User: What chemical problem does this site on CcmA, the cell shape determination protein from Candidatus Kuenenbacteria, pose for a 92-residue minibinder?

Target: MGIFTSQNQDEIKPADAKQAKTFIGPLAVVEANITGKEKVVIAGTFSGILKIDGDLFVLESAQASGEFEAVNILIQGAVQGKILATEKIELSASARVTADIETKLISVQSGAVLNGHCQTNIT

Starting binder: SEGLSEEERRERVREVAFEVFMELADKGFPVPMLEGDYSEDNSVRVRLPPMSKEELEEALRIIEERAKEEGLSEEEREKIKQKFLSYLALAQ

Model: The site mixes hydrophobic side chains, charged groups and strand backbone, so a binder must cover greasy surface while satisfying the polar groups it buries. The starting design brings its first helix and two strands against it. All structures and outcomes here are model predictions, plausible but untested by experiment.

User: Is the binder mutant with Met33Phe and Pro49Trp stronger or weaker than its parent sequence, the best design so far?

Model: Weaker, by prediction. In the parent, Met33 makes a backbone hydrogen bond with target Phe23, and Pro49 rests on target Leu27. The mutant has no reliable placement, so crowding by the new rings is only a guess.

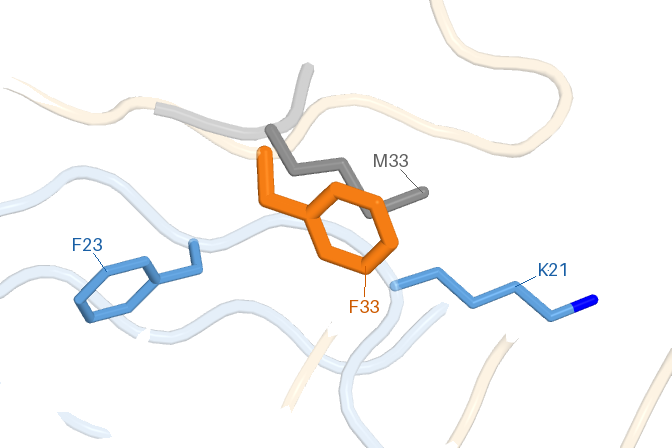
Met33Phe near target Lys21 and Phe23, with the old side chain gray, the new one orange and target residues blue. In every panel, a dashed line is a polar contact in that particular model; some don't hold up in repeat predictions, and the text doesn't count them.

User: Would ordering Glu11Gly, Ala25Asn and Pro32Lys give me a better binder?

Model: No, a much worse one is expected. The parent's Glu11 forms a salt bridge with target Lys21, while Ala25 lies against target Phe23 and Pro32 grazes it. No dependable complex emerges. Polar groups may suit that ring poorly, and glycine may loosen the first helix.

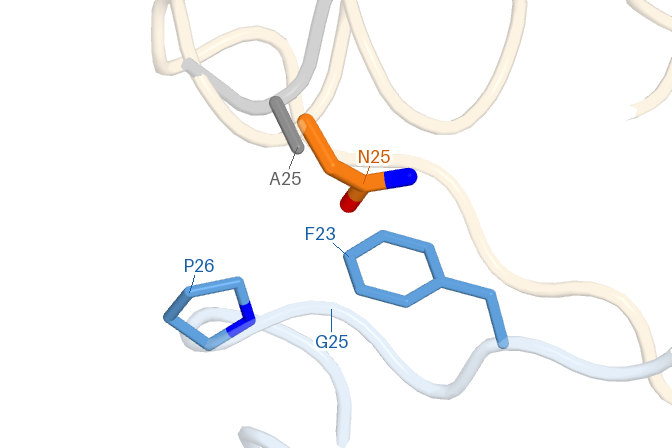
Ala25Asn, overlaid on the parent's pose, near target Phe23, Gly25 and Pro26.

User: Which direction does binding move with Leu34Phe, Arg45Gln and Pro49Ala?

Model: Downward, in the model. Leu34 only skims the target, but Arg45 holds target Glu31 by both backbone and charge, and Pro49 covers target Leu27. Glutamine cannot keep the salt bridge and alanine offers less surface, though the mutant's uncertain position leaves the cause open.

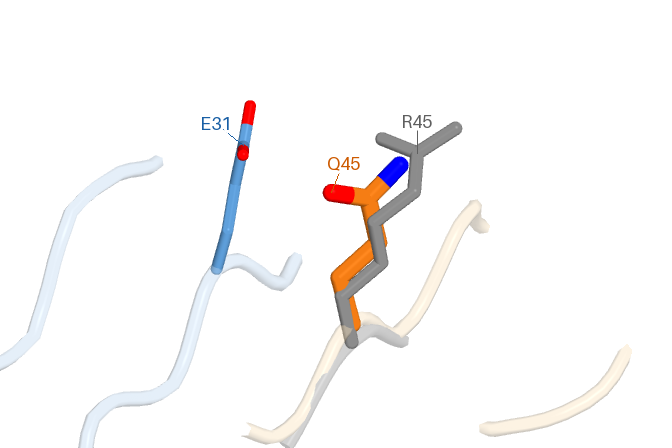
Arg45Gln beside target Glu31.

User: Does Glu11Lys with Pro32Gln bind more strongly or more weakly?

Model: Neither, it is predicted to be about on par. Position 11 trades its salt bridge with target Lys21 for contact with target Gln19, and Gln32 touches the target as lightly as proline does. Binder Glu19 gains a salt bridge with target Lys18, which may compensate. The parent stays.

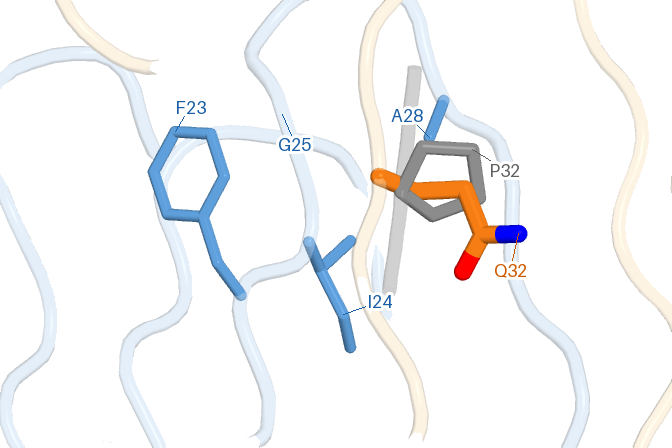
Pro32Gln near target Phe23, Ile24, Gly25 and Ala28.

User: Would ordering Phe18Met with Val44Ala get me a better binder?

Model: Yes, a far better one is predicted, and it becomes the parent sequence. Met18, in the first helix, keeps phenylalanine's contacts with target Lys18, Ala20, Lys21 and Phe23, while Ala44, in the second strand, eases off target Ala32. Binder Ala25 now reaches target Pro26, Val31 meets target Phe23, and Glu19 pairs with target Lys18. A flexible methionine and a smaller strand residue may let the binder settle closer, but their shares cannot be separated.

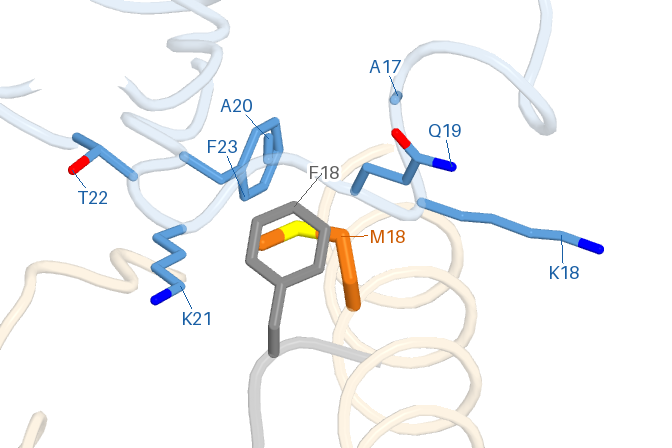
Phe18Met beside target residues Ala17 through Phe23.

User: Which way does binding go with Glu35Asp, Asn42Glu and Ser43Asn?

Model: Sharply downward, by prediction. Position 35, in a loop, leaves target Lys21 for a hydrogen bond with target Thr22 and a salt bridge with target Lys37, while positions 42 and 43 make little contact either way. However, binder Val31 loses its backbone bond to target Gly25, and the bond to target Phe23 passes from Met33 to Leu34. That slip in strand pairing probably outweighs the gains.

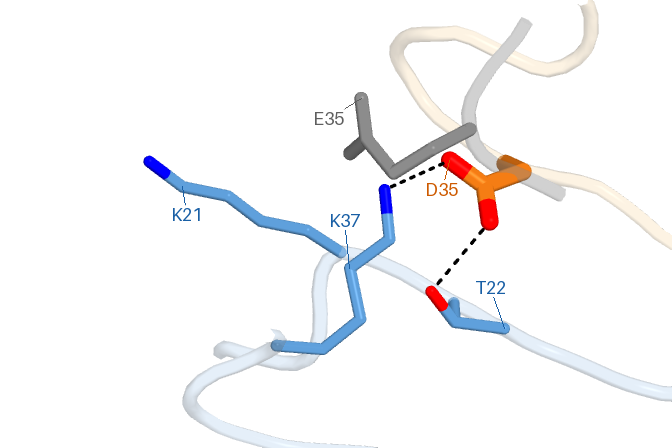
Glu35Asp near target Lys21, Thr22 and Lys37.

User: Is Met33Tyr with Leu48Gln a stronger or weaker binder?

Model: Much weaker, according to the model. Tyr33 lies against target Ile24 and Val30, and the backbone bond to target Phe23 again shifts to binder Leu34. Polar Gln48 only brushes target Ala28, which leucine covers. Altered strand pairing and lost hydrophobic contact are both plausible costs.

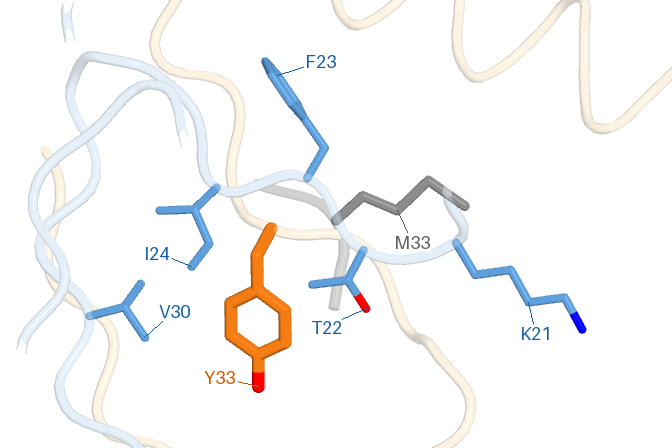
Met33Tyr near target Phe23, Ile24 and Val30.

User: Would an order of Glu19Asp with Leu34Tyr improve on what I have?

Model: No, it is expected to bind far worse. The shorter Asp19 loses the salt bridge to target Lys18, and Tyr34, like leucine, makes only glancing contact. Binder Val31 also loses its backbone bond to target Gly25, suggesting a disturbed strand.

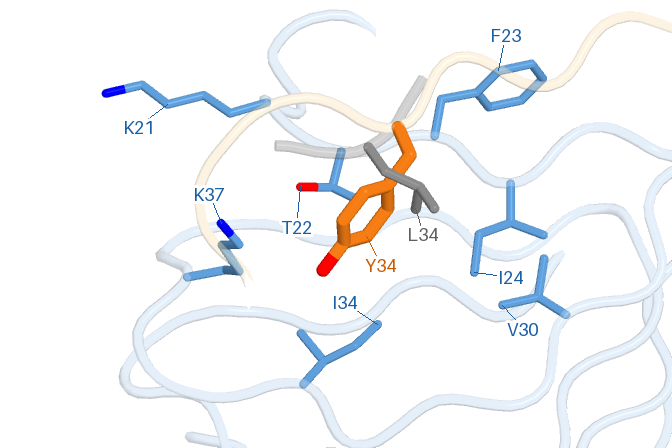
Leu34Tyr near target Thr22, Phe23 and Ile24.

User: Where does binding move with Glu19Arg, Ala25Ser, Met33Gln and Glu35Arg?

Model: Steeply downward in the prediction, with no trustworthy docking. The parent's Glu19 and Glu35 sit by target Lys18 and Lys21, so arginines there could be repelled. Ala25 and Met33, both next to target Phe23, also turn polar.

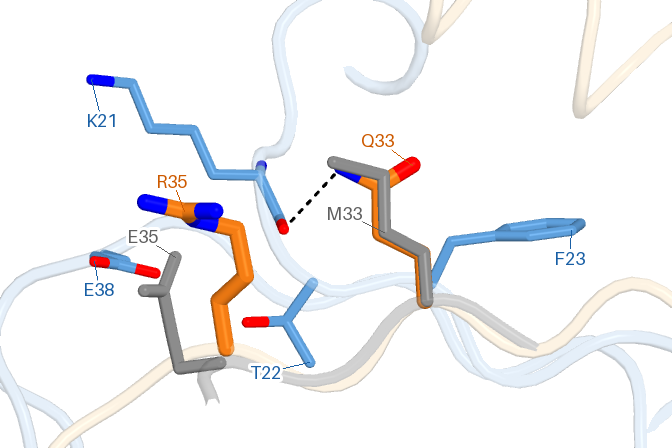
Met33Gln and Glu35Arg near target Lys21, Thr22, Phe23 and Glu38.

User: Stronger or weaker with Glu11Arg, Glu15Asp, Glu35Lys and Arg45Thr?

Model: Far weaker, as computed, and the complex is poorly defined. Glu11 and Glu15 contribute little contact in this parent, whereas Glu35 rests on target Lys21 and Arg45 pairs with the backbone of target Glu31. Added positive charge near the target's lysines is one possible cause.

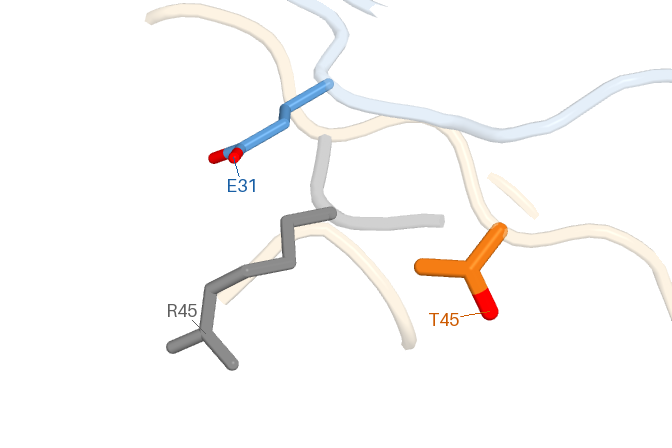
Arg45Thr, overlaid on the parent's pose, beside target Glu31.

User: Would ordering Pro30Ser, Ala44Ser, Arg45Lys and Arg47Asn give me a better binder?

Model: No, the prediction is much worse. The parent's Pro30 covers target Leu27, and positions 44, 45 and 47 run alongside target Val29 to Ala32. The model cannot place the mutant with confidence. Serine offers less hydrophobic cover than proline, and asparagine favors strands less than arginine, so either might contribute.

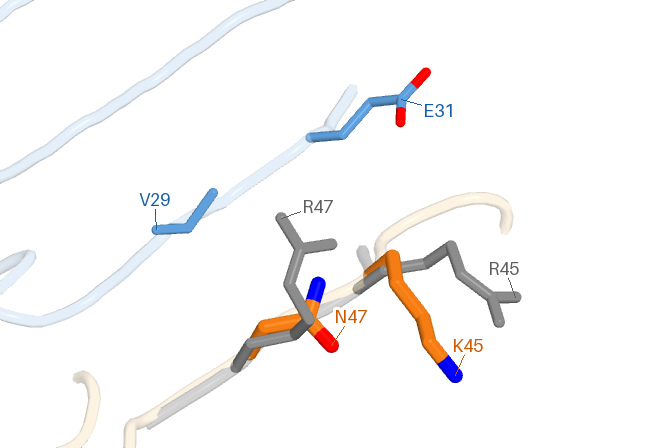
Arg47Asn and Arg45Lys beside target Val29 and Glu31.

User: Which direction does binding take with Glu15Gln, Ala25Val and Ala44Ile?

Model: Downward, by prediction. Gln15 loses a faint contact, Val25 meets target Phe23 and Pro26 as alanine does, and Ile44 adds packing against target Val30 and Ala32. Yet binder Glu19 parts from target Lys18, and Val31 from target Phe23. The branched side chains may prop the surfaces apart.

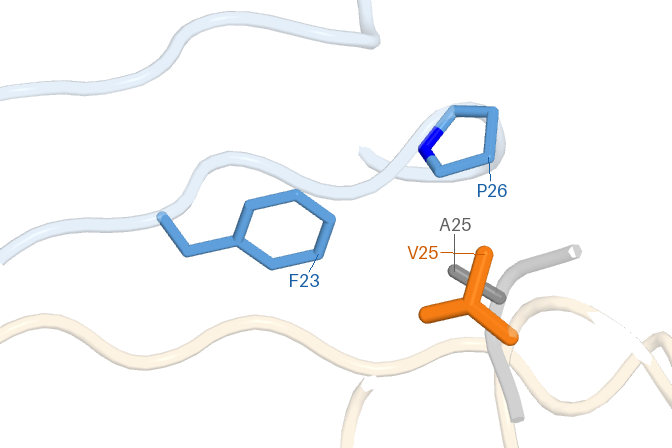
Ala25Val against target Phe23 and Pro26.

User: Is the mutant with Glu2Pro, Met22Phe, Pro32Leu and Lys79Gln stronger or weaker?

Model: Stronger, in the model, so all four mutations enter the parent sequence. Phe22, in the first helix, keeps methionine's contacts with target Ala17 and Phe23 and adds target Lys18 and Val41. Leu32 packs against target Ile24, where proline only grazes the target. Positions 2 and 79 make no lasting contact, so fuller hydrophobic cover is the likelier explanation, though no mutation is isolated.

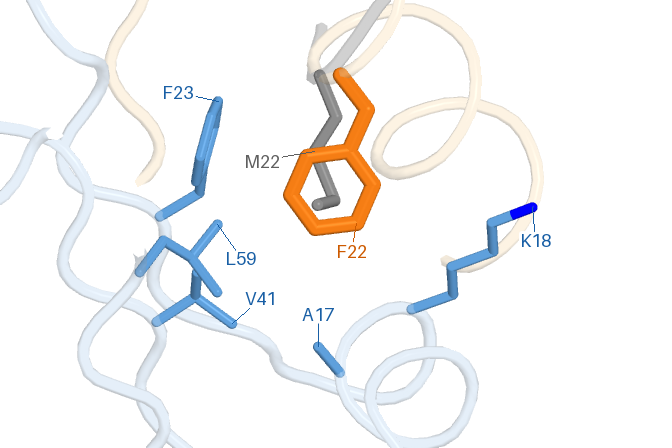
Met22Phe among target Ala17, Lys18, Phe23, Val41 and Leu59.

User: Would I get a better binder by ordering Phe22Trp with Tyr38Gln?

Model: No, a far worse one is predicted. Trp22 keeps the ring's contacts and also reaches target Leu59. Gln38, however, gives up the loop tyrosine's hydrogen bond to target Thr22 and its packing on target Thr22 and Ile34. Binder Met18 also leaves target Lys18, and Arg45 loses its salt bridge with target Glu31. The missing tyrosine may be responsible, or tryptophan may be too bulky.

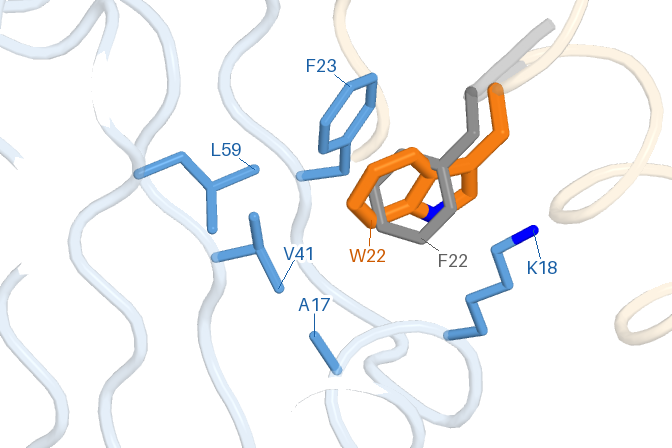
Phe22Trp among target Ala17, Lys18, Phe23, Val41 and Leu59.

User: Which way does binding move with Glu40Lys, Asp41Leu and Asn42Glu?

Model: Upward, by prediction, making this the parent sequence. This part of the second strand previously has almost no contact. Now Lys40 and Glu42 form backbone hydrogen bonds with target Thr35 and Asn33, Leu41 covers target Ile34, and binder Asp37 and Ser39 add bonds nearby. Replacing a carboxylate with leucine beside a greasy residue plausibly helps the strand pairing extend, although the three mutations act together.

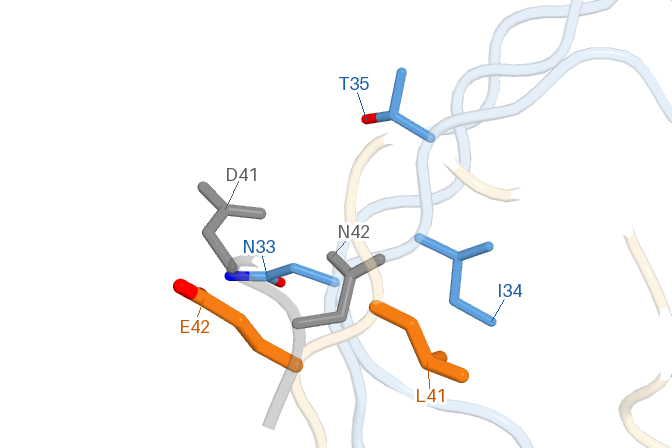
Asn42Glu and Asp41Leu along target Asn33, Ile34 and Thr35.

User: Is Met33Glu with Tyr38His stronger or weaker than that parent?

Model: Much weaker, as modelled. Glu33 keeps the backbone bond to target Phe23 but brings charge near that ring. His38 retains contact with target Glu38 while losing tyrosine's hold on target Thr22 and Ile34. Binder Glu35 and Ser39 each lose a hydrogen bond too, suggesting that tyrosine helps brace this loop.

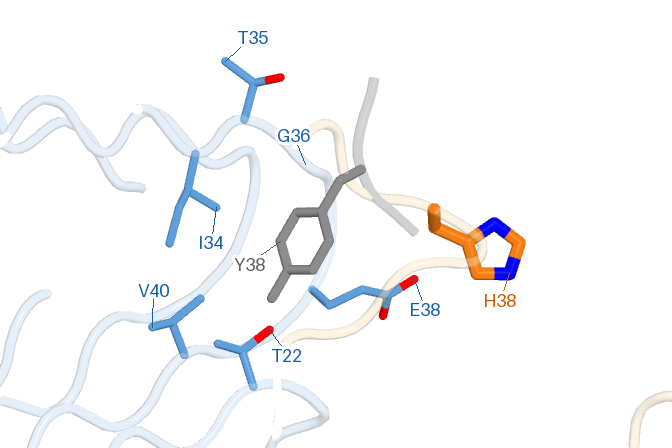
Tyr38His near target Thr22, Ile34 and Glu38.

User: Would ordering Phe22Ser with Gly36Asn give me a better binder?

Model: No, a much worse one is expected. Ser22 merely brushes target Phe23, abandoning target Ala17, Lys18 and Val41, which probably leaves hydrophobic surface uncovered. Asn36 loses glycine's light contacts and may reshape the loop, since binder Asp37 loses its backbone bond to target Lys37.

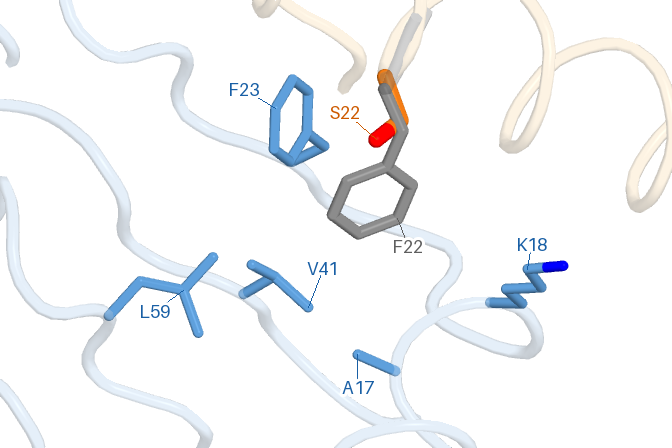
Phe22Ser among target Ala17, Lys18, Phe23, Val41 and Leu59.

User: Which direction does binding move with Glu19Asp, Phe21Leu, Leu32His and Arg45Lys?

Model: Far downward, in the prediction. Asp19 gains a salt bridge with target Lys18, Leu21 still meets target Phe23, and Lys45 keeps the backbone bond to target Glu31. His32, though, no longer covers target Ile24, and binder Arg14 and Met18 come off target Lys21. Lost packing may outweigh the new charge pair.

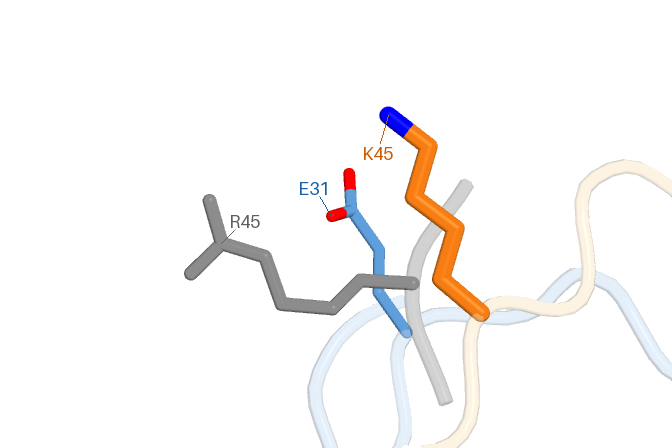
Arg45Lys beside target Glu31.

User: Which design comes out best overall?

Model: The one carrying Glu2Pro, Phe18Met, Met22Phe, Pro32Leu, Glu40Lys, Asp41Leu, Asn42Glu, Val44Ala and Lys79Gln. It is predicted to bind far better than the start, with a confidently modelled interface.

Final binder: SPGLSEEERRERVREVAMEVFFELADKGFPVLMLEGDYSKLESARVRLPPMSKEELEEALRIIEERAKEEGLSEEEREQIKQKFLSYLALAQ

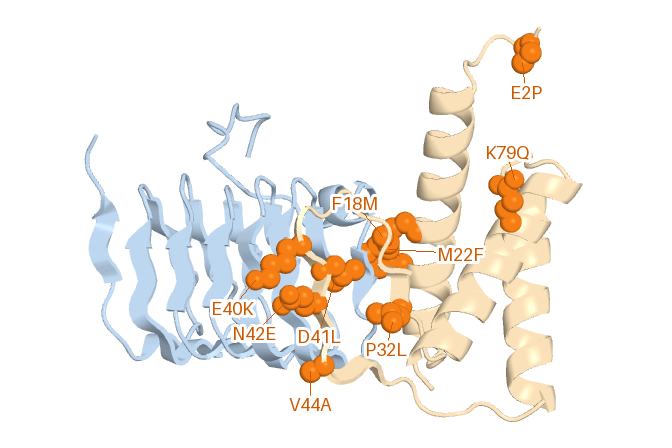
The whole final complex, with the target pale blue, the binder pale orange and side chains that differ from the start as orange spheres.

User: What does this target want from a binder?

Model: The predictions favor hydrophobic cover around target Phe23, supplied by binder Met18, Phe21, Phe22, Val31 and a small Ala25. They also favor backbone pairing on two fronts: binder Val31, Met33 and Glu35 with target Gly25, Phe23 and Lys21, and binder Ser39 through Arg47 with target Thr35 back to Val29, with a small alanine at binder position 44.

Alongside those bonds, the favored side chains are nonpolar: Leu32 on target Ile24, Leu41 on target Ile34, Val46 on target Val30, Leu48 on target Ala28, and Pro30 and Pro49 on target Leu27. Binder Tyr38 supplies both a ring for packing and a hydrogen bond to target Thr22.

Because the mutations come in groups, the warnings are inferences. The predictions disfavor small or polar replacements in the hydrophobic patch, aromatic rings at binder positions 33 and 34, positive charge at 35, loss of Tyr38, and gaining a salt bridge at the expense of packing or strand pairing.